Researcher: A glutamate on one of the target's helices faces both CDR1 and CDR2 of our nanobody. The target is a GAF domain-containing protein from Halobacteriales, possibly just one domain of it.

Target sequence: MGPVAYRDQIYEIFADPNTEFETQIKQALDLGTEYLNLSVGFFTRITDGTQKILHATGDHPLIQPGESCPLDEAYCRRTIAIDSQLAIEDAHASTEIPDTAIETFGLGAYIGAKVIVGGEVYGTACFADTEPREDPFVDAERFFVELIADSVGKPSNGGATNENSHSTKSG

Starting nanobody: QVQLQESGGGLVQAGGSLRLSCAASGNSIGTISMGWYRQAPGKEREFVAAIARNGRTKYADSVKGRFTISRDNAKNTVYLQMNSLKPEDTAVYYCASISKKYWGQGTQVTVSS

A model of the two together, with the target as the first chain:
């Protein structure tokens, strides 16, 4: 299956009116692990210097729904600081990932993109593996991850913004 | 490089206790997340417990409340205290880094009824 087919499937997943948004996110994470040949996919909420895992696929014991860590220990700290996707083939050979994050999660390969909701950083959509990538991430893979992050942040069927049920508006 | 060596396995009666040790040589493991896994005959290797770099711990549901993972950074060693052992806990137990880059050779735990 070529890269255009994978991107078409992302559009189809998020456009399906019969699928709940949470299920769409899980399907996109599963598809991304297949396309990228990475073992972990996860979606985060980042608030007040803390990363919380909202959805995850794979067996990494510290990357599961409900787990949290300080952002200073997270791969995604760098991801939310840039305007494009962050793609790291081997974190042990990179200076972009803090040693504390590598020591905590042990990921060699990482690719992630910032999720924007209502003009604000909400979190990240990420894929990773304990094994480094042998080949660099190519533009198609980078755009695929960015497409997922954009789809989660700007859903056509009332996604992540509607899931923020604790939105209290005073005044 | 890190080399991991487990010890402390053996034969124990149901209801008994064992403490497994995972001594590291080469580079320090005191700042990385570590885990214990186990593999019973004819089964896939399964997660048992992890200790994150910052000291947070995680346990498989099947061992929660009975097993305790801990770390002694001065000895470069990770421990698994296993209490209230059951025949179902019989397996080869492996220590590993959370990256799965480093694995010990395993220690046999056998729980008799």
């Amino acid at each position: 299956m070529g890269p255009v087919a994978y991107r078409d499937q992302i559009y189809e997943i998020f456009a399906d009116p019969n699928t709940e948004f949470e299920t769409q996110i899980k399907q996109a994470l599963d598809l991304g692990t297949e396309y990228l040949n990475l073992s972990v996919g996860f979606f985060t909420r980042i608030t007040d210097g803390t990363q919380k895992i909202l959805h995850a696929t794979g067996d990494h014991p510290l990357i599961q729904p409900g787990e949290s860590c300080p952002l200073d220990e997270a791969y995604c700290r760098r991801t939310i600081a840039i305007d494009s996707q962050l793609a790291i083939e081997d974190a042990h050979a990179s200076t972009e990932i803090p040693d504390t994050a590598i020591e905590t999660f042990g990921l060699g390969a990482y690719i992630g993109a910032k999720v924007i909701v209502g003009g604000e950083v909400y979190g990240t959509a990420c894929f990773a593996d304990t094994e480094p990538r042998e080949d660099p991430f190519v533009d198609a893979e980078r755009f695929f991850v960015e497409l997922i992050a954009d789809s989660v942040g700007k859903p056509s069927n009332g996604g992540a913004t509607n899931e923020n049920s604790h939105s209290t508006k005073s005044g | 490089q890190v080399q991991l060596q487990e010890s402390g396995g053996g034969l124990v009666q149901a209801g008994g206790s064992l403490r497994l040790s995972c001594a590291a040589s080469g580079n320090s493991i005191g700042t990385i997340s570590m885990g214990w896994y186990r593999q019973a005959p004819g089964k896939e290797r399964e997660f048992v417990a992890a200790i994150a770099r910052n000291g947070r711990t995680k346990y498989a549901d099947s061992v929660k409340g009975r097993f305790t993972i801990s770390r002694d950074n001065a000895k470069n060693t990770v421990y698994l205290q296993m209490n209230s052992l059951k025949p179902e806990d019989t397996a080869v137990y492996y220590c590993a880094s959370i990256s799965k880059k480093y694995w010990g050779q395993g220690t046999q735990v056998t729980v008799s009824s």

What surrounds that glutamate?

Modeller: The structures and binding outcomes here are all predicted computationally, not measured. With each chain numbered sequentially, without an antibody scheme, that residue is the target's Glu103, beside Thr100, Thr104 and Phe105. The site also includes Pro61 and Leu62 on a loop and Glu67 on a strand. Each variant is compared with the parent sequence, the best design so far.

Researcher: Take Arg56Ile with Ile98Val. The binder's Arg56, in CDR2, grazes target Ser68, while Ile98, in CDR3, rests against target Pro61 and Phe105.

Modeller: The pair is expected to hurt badly, and no reliable pose emerges. Lost charge or a smaller hydrophobic side chain could be responsible.

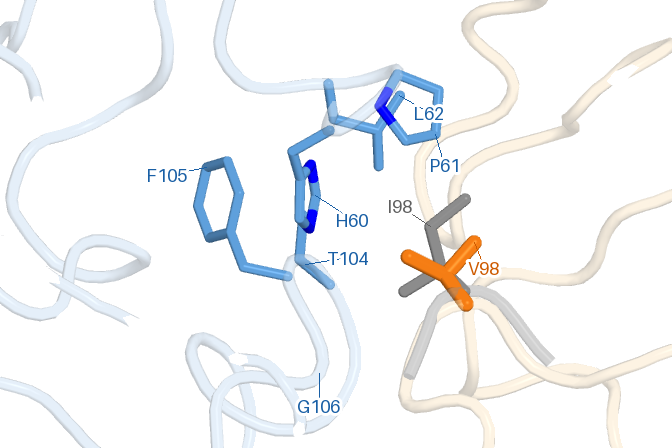
Ile98Val near Pro61, Leu62 and Phe105, with the old side chain gray, the new one orange and target residues blue. In every panel, a dashed line is a polar contact in that particular model; the text follows the consensus of the predictions, so the two can differ.

Researcher: What about Lys58Phe with Ser99Leu? Lys58 in CDR2 forms a salt bridge with target Glu67, and Ser99 in CDR3 lies against target Gly106.

Modeller: Together they are expected to hurt greatly, leaving the placement uncertain. Phenylalanine cannot form that bridge, and leucine may crowd the target's backbone, but the effects are inseparable here.

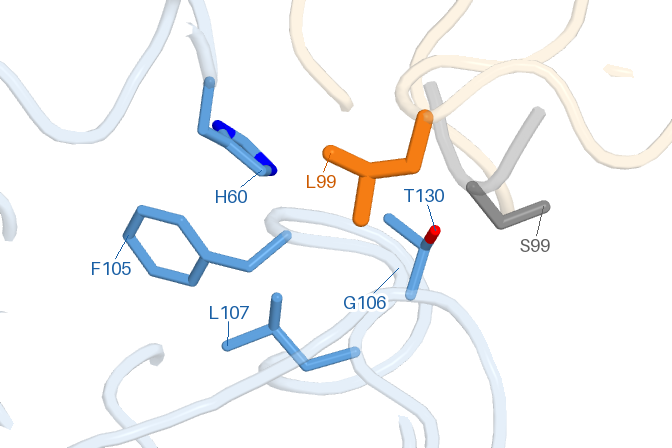
Ser99Leu overlaid on the parent's pose, near target Phe105, Gly106 and Thr130.

Researcher: And Arg53Thr? This CDR2 arginine packs against target Thr100, Glu103 and Thr104, and forms a salt bridge with Glu103.

Modeller: That is expected to hurt. Threonine still touches Glu103 and hydrogen-bonds to Thr104, but the bridge disappears, as does Ile98's packing against target Pro61 and Phe105. A short, neutral side chain probably cannot replace arginine's reach and charge.

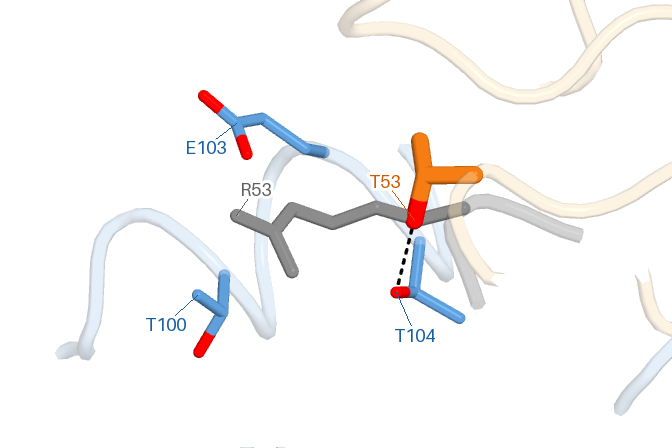
Arg53Thr beside target Thr100, Glu103 and Thr104.

Researcher: Suppose we combine Thr31Lys and Ile98Leu. Thr31 in CDR1 just brushes target Glu103, and Ile98 meets target Pro61 and Phe105.

Modeller: The prediction is essentially unchanged, so the parent sequence stays. Lys31 hardly reaches Glu103, while Leu98 keeps Pro61 and trades Phe105 for target Leu62. A similarly sized aliphatic side chain seems acceptable there.

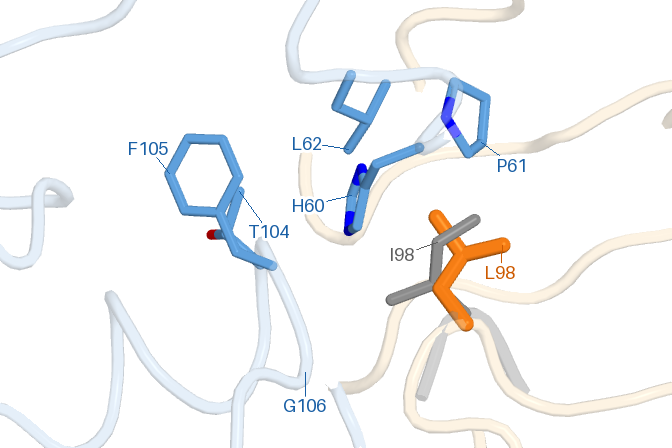
Ile98Leu among target Pro61, Leu62 and Phe105.

Researcher: How does Arg53Pro with Ser99Gly fare? Arg53 pairs with target Glu103, and Ser99 touches target Gly106.

Modeller: This variant is expected to hurt severely and has no dependable pose. Besides removing a charge, it restricts the backbone in one loop and loosens it in another, any of which might matter.

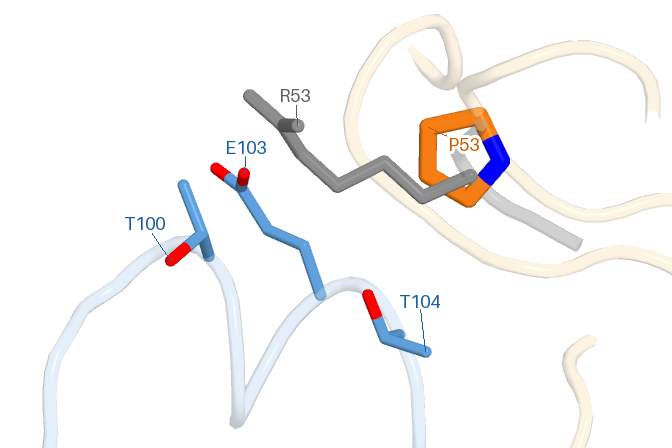
Arg53Pro overlaid on the parent's pose, near target Thr100, Glu103 and Thr104.

Researcher: What of Arg56Phe alone, given that the arginine only skims target Ser68?

Modeller: It is expected to hurt a great deal, and the model cannot place the binder confidently. So faint a contact does not explain that. Perhaps the positive charge suits the nearby target Glu67 and Glu73.

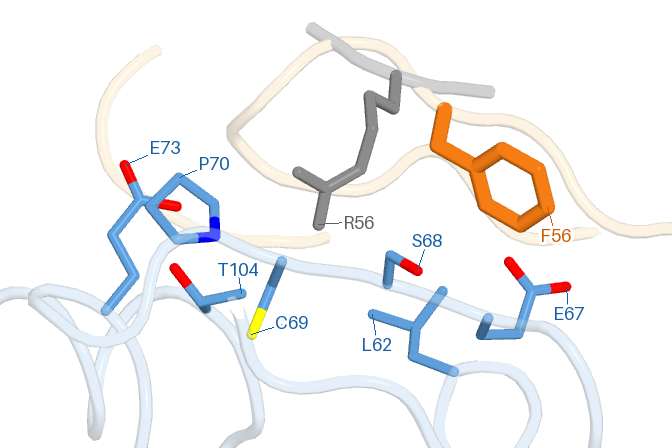
Arg56Phe near target Glu67, Ser68, Pro70 and Glu73.

Researcher: Consider Ser99Asn, where serine sits against target Gly106.

Modeller: Asparagine is expected to hurt. It still touches Gly106, so the contacts offer no clear explanation. Glycine has no side chain, and such a close approach to the backbone may suit serine better.

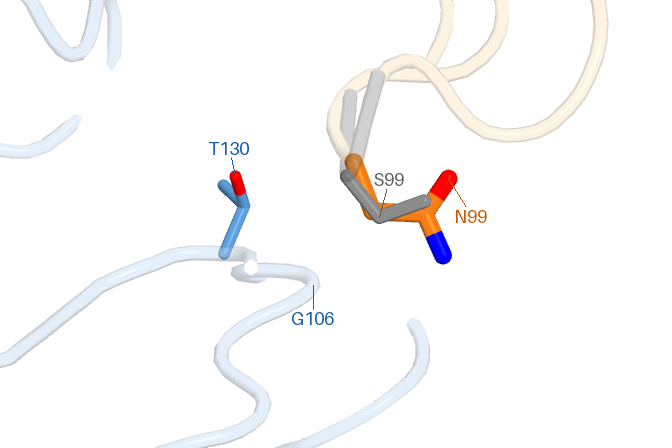
Ser99Asn beside target Gly106 and Thr130.

Researcher: What happens with Ile98Tyr, at the contact with target Pro61 and Phe105?

Modeller: Tyrosine is expected to hurt substantially, with no convincing pose. Since leucine appears tolerated, the large ring and its hydroxyl may fit poorly in a space suited to aliphatic side chains.

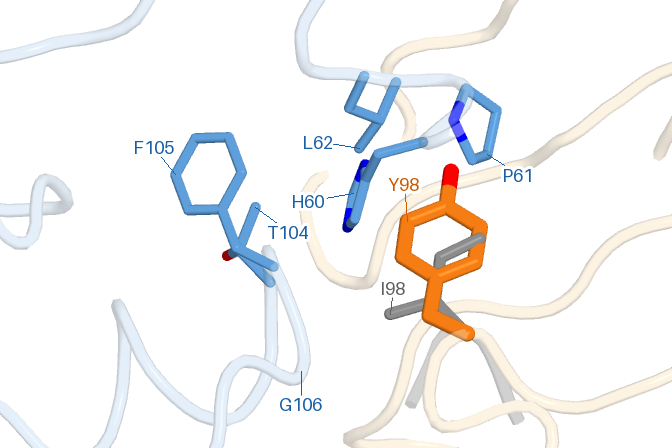
Ile98Tyr among target His60, Pro61, Leu62 and Phe105.

Researcher: And Lys58Ser, replacing the salt-bridge partner of target Glu67?

Modeller: Even alone, it is expected to hurt heavily, and the pose becomes unreliable. Serine is short and neutral. Both replacements here remove the charge, which suggests the bridge helps position the nanobody.

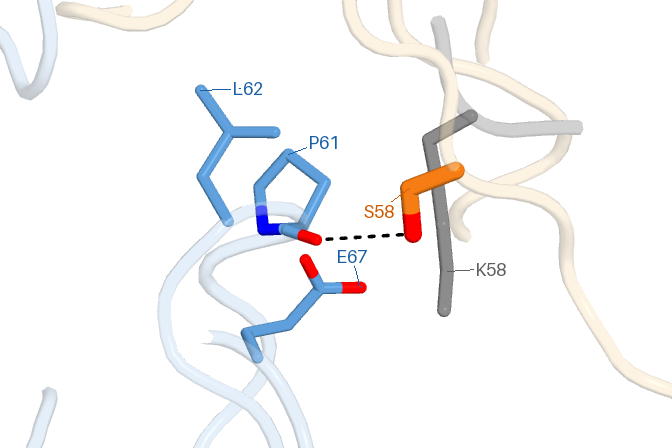
Lys58Ser near target Pro61, Leu62 and Glu67.

Researcher: Take Ile32Leu with Asn54Met. Ile32 in CDR1 leans on target Glu103, and Asn54 in CDR2 scarcely reaches target Glu73.

Modeller: The combination is expected to hurt badly, giving no trustworthy pose. Moving the side chain's branch point might reshape CDR1, but this variant cannot distinguish that from an effect of methionine.

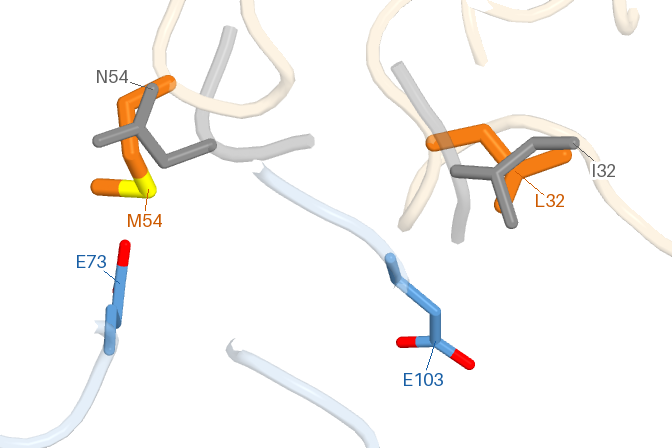
Ile32Leu and Asn54Met with target Glu73 and Glu103.

Researcher: What about Thr31Asn with Thr57Lys? Thr31 grazes target Glu103, and Thr57 in CDR2 has no lasting target contact.

Modeller: These are expected to help, and both enter the parent sequence. Asn31 still only grazes Glu103 and Lys57 makes no stable contact, so neither explains the gain directly. Extra positive charge might suit this acidic surface, though neither substitution is isolated.

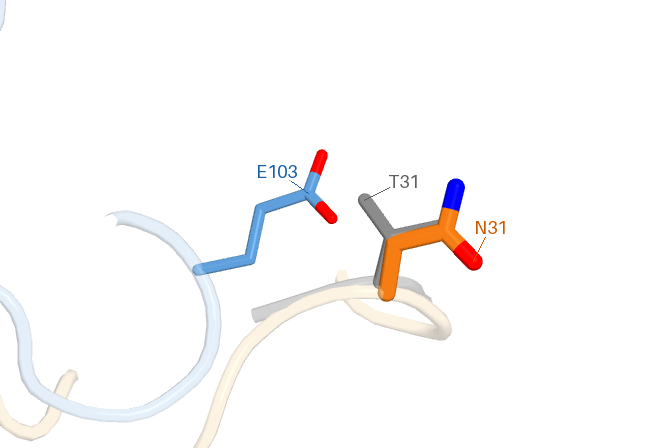
Thr31Asn beside target Glu103.

Researcher: In that parent, Arg53 forms salt bridges with target Glu73 and Glu103, and packs against Thr100 and Thr104. How does Arg53Ile do?

Modeller: Isoleucine is expected to hurt greatly, and no clear pose remains. As with threonine, the likely problem is a short, uncharged side chain facing carboxylates.

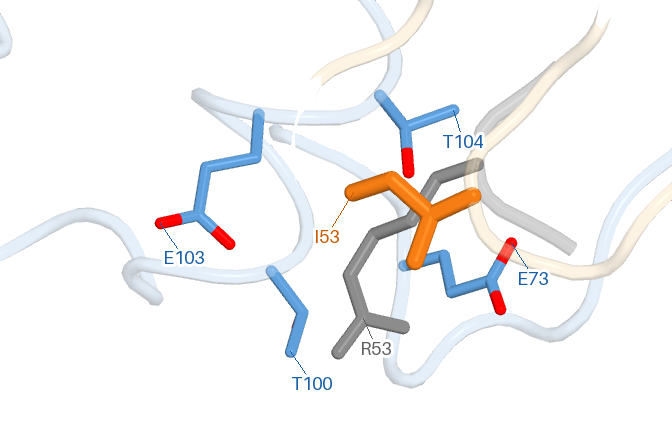
Arg53Ile among target Glu73, Thr100, Glu103 and Thr104.

Researcher: And Arg53Ala with Ser99Thr, changing the partner of those glutamates and the neighbour of target Gly106?

Modeller: They are expected to hurt severely. Ala53 touches only Glu103, Thr99 keeps Gly106, and binder Asn54 gains a hydrogen bond to Glu73. Meanwhile, the binder's Ile32 loses its packing on Glu103, Ser33 its backbone-to-backbone hydrogen bond with Glu103, and Ala52 its contact with target Leu62. The missing salt bridges plausibly loosen the interface, although Thr99 may contribute.

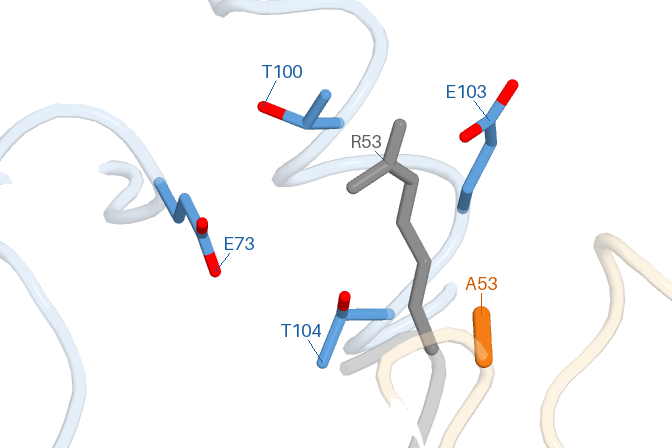
Arg53Ala near target Glu73, Thr100, Glu103 and Thr104.

Researcher: Consider Ile32Val with Ile98Asn. The isoleucines contact target Glu103 and the Pro61 and Phe105 patch, respectively.

Modeller: This pair is expected to hurt a great deal, leaving the pose unresolved. A polar amide probably suits that hydrophobic patch poorly, and valine may also weaken CDR1 packing.

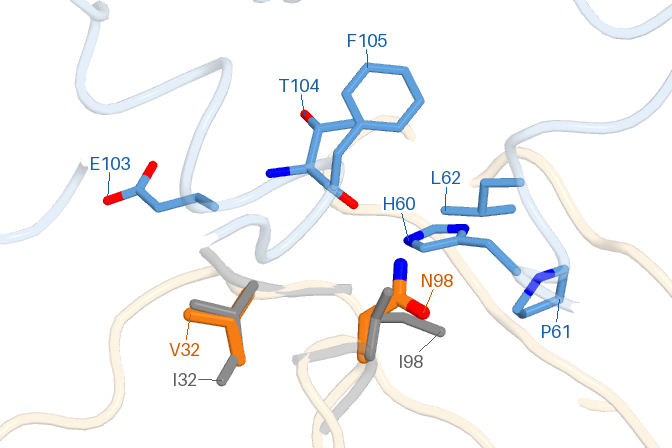
Ile98Asn and Ile32Val overlaid on the parent's pose, near target Pro61, Glu103 and Phe105.

Researcher: What does Lys101Arg do? This CDR3 lysine makes no persistent target contact.

Modeller: Arginine is expected to help and is carried forward. It packs against target His92, on a helix, and hydrogen-bonds to it. With the charge unchanged, the benefit probably comes from the flat guanidinium group's reach and hydrogen-bond donors.

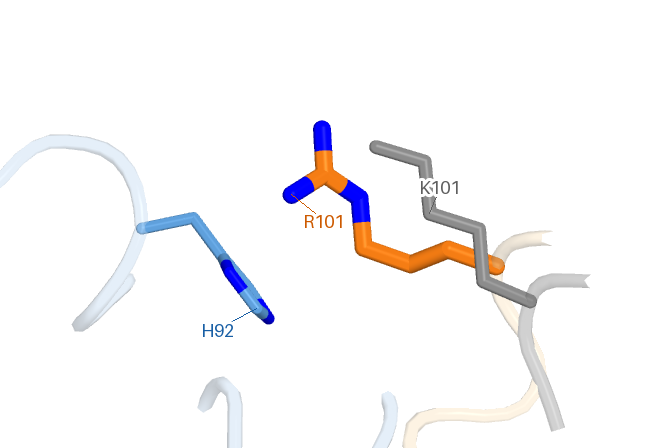
Lys101Arg beside target His92.

Researcher: How about Asn54Met with Gly55Asp, both in CDR2? Asn54 brushes target Glu73, and Gly55 has no regular target contact.

Modeller: Together they are expected to help, and both join the parent sequence. Neither new residue holds a target contact, but Arg56 gains a salt bridge with Glu73, Arg53 packs against that glutamate, and Ile98 reaches target His60. The binder gives up Ile32's packing on target Glu103, a Ser33 hydrogen bond to that residue's backbone, and Ala50's contact with target Pro61.

The pair may reshape CDR2 to present its arginines better, though neither can be credited alone. Methionine's acceptability here makes Ile32Leu the likelier cause of the earlier setback, allowing for the different background.

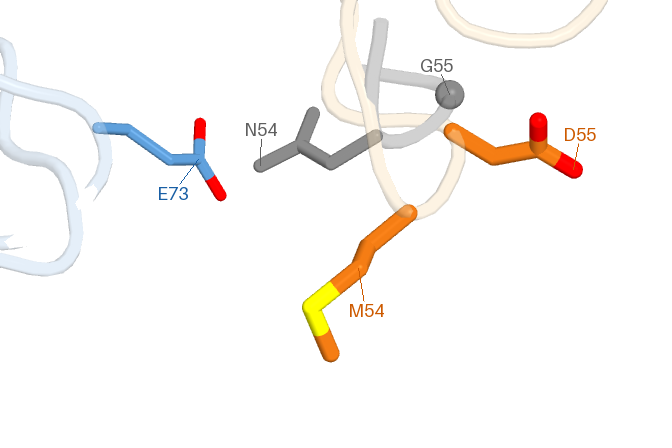
Asn54Met and Gly55Asp near target Glu73.

Researcher: Ile98 now nestles against target His60, Pro61, Leu62 and Phe105. What about Ile98Lys?

Modeller: Lysine is expected to hurt heavily, with no credible pose. Burying a charge in this largely nonpolar patch is probably costly, however acidic the rest of the site.

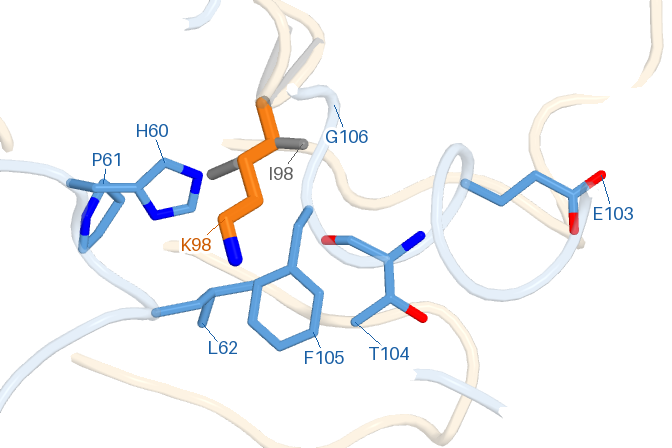
Ile98Lys overlaid on the parent's pose, among target His60, Pro61, Leu62 and Phe105.

Researcher: And Arg53Lys with Ser99Gln? Arg53 bridges target Glu73 and Glu103, while Ser99 touches target Gly106.

Modeller: That is expected to hurt badly, and the binder's position becomes uncertain. Lysine keeps the charge but may span the glutamates less well. Glutamine could equally be responsible, since asparagine alone is unfavorable at that position.

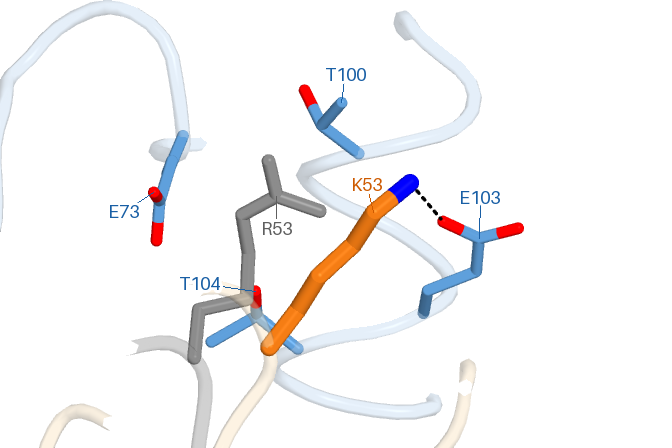
Arg53Lys near target Glu73, Thr100, Glu103 and Thr104.

Researcher: Which design comes out best overall?

Modeller: The one carrying Thr31Asn, Asn54Met, Gly55Asp, Thr57Lys and Lys101Arg. Its predicted interface is confident, and together the substitutions are expected to help greatly relative to the start.

Final nanobody: QVQLQESGGGLVQAGGSLRLSCAASGNSIGNISMGWYRQAPGKEREFVAAIARMDRKKYADSVKGRFTISRDNAKNTVYLQMNSLKPEDTAVYYCASISKRYWGQGTQVTVSS

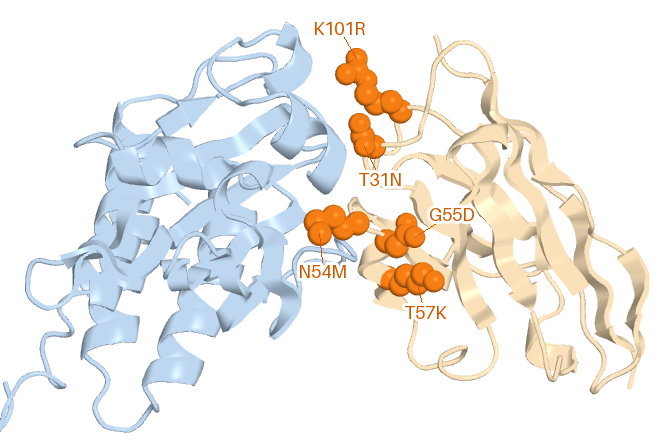
The final complex, with the target pale blue, the binder pale orange and side chains that differ from the start as orange spheres.

Researcher: What does this target want from a binder?

Modeller: The predictions favor long, positively charged side chains facing its glutamates: Arg53 for Glu73 and Glu103, Arg56 for Glu73, and Lys58 for Glu67. They also favor a medium-sized aliphatic residue at binder position 98, isoleucine or perhaps leucine, against the target's His60, Pro61, Leu62 and Phe105.

Around that core, the modelled binder uses Ser33 to hydrogen-bond to the backbone of target Glu103 and Thr104, framework Phe47 to cover Pro61, Ser99 to sit close to Gly106, and Arg101 to engage His92.

The predictions argue against neutral residues at binder positions 53, 56 and 58, and against tyrosine or a charge at 98. Replacing Ser99 or Ile32 also looks risky, although most of that evidence comes from paired substitutions.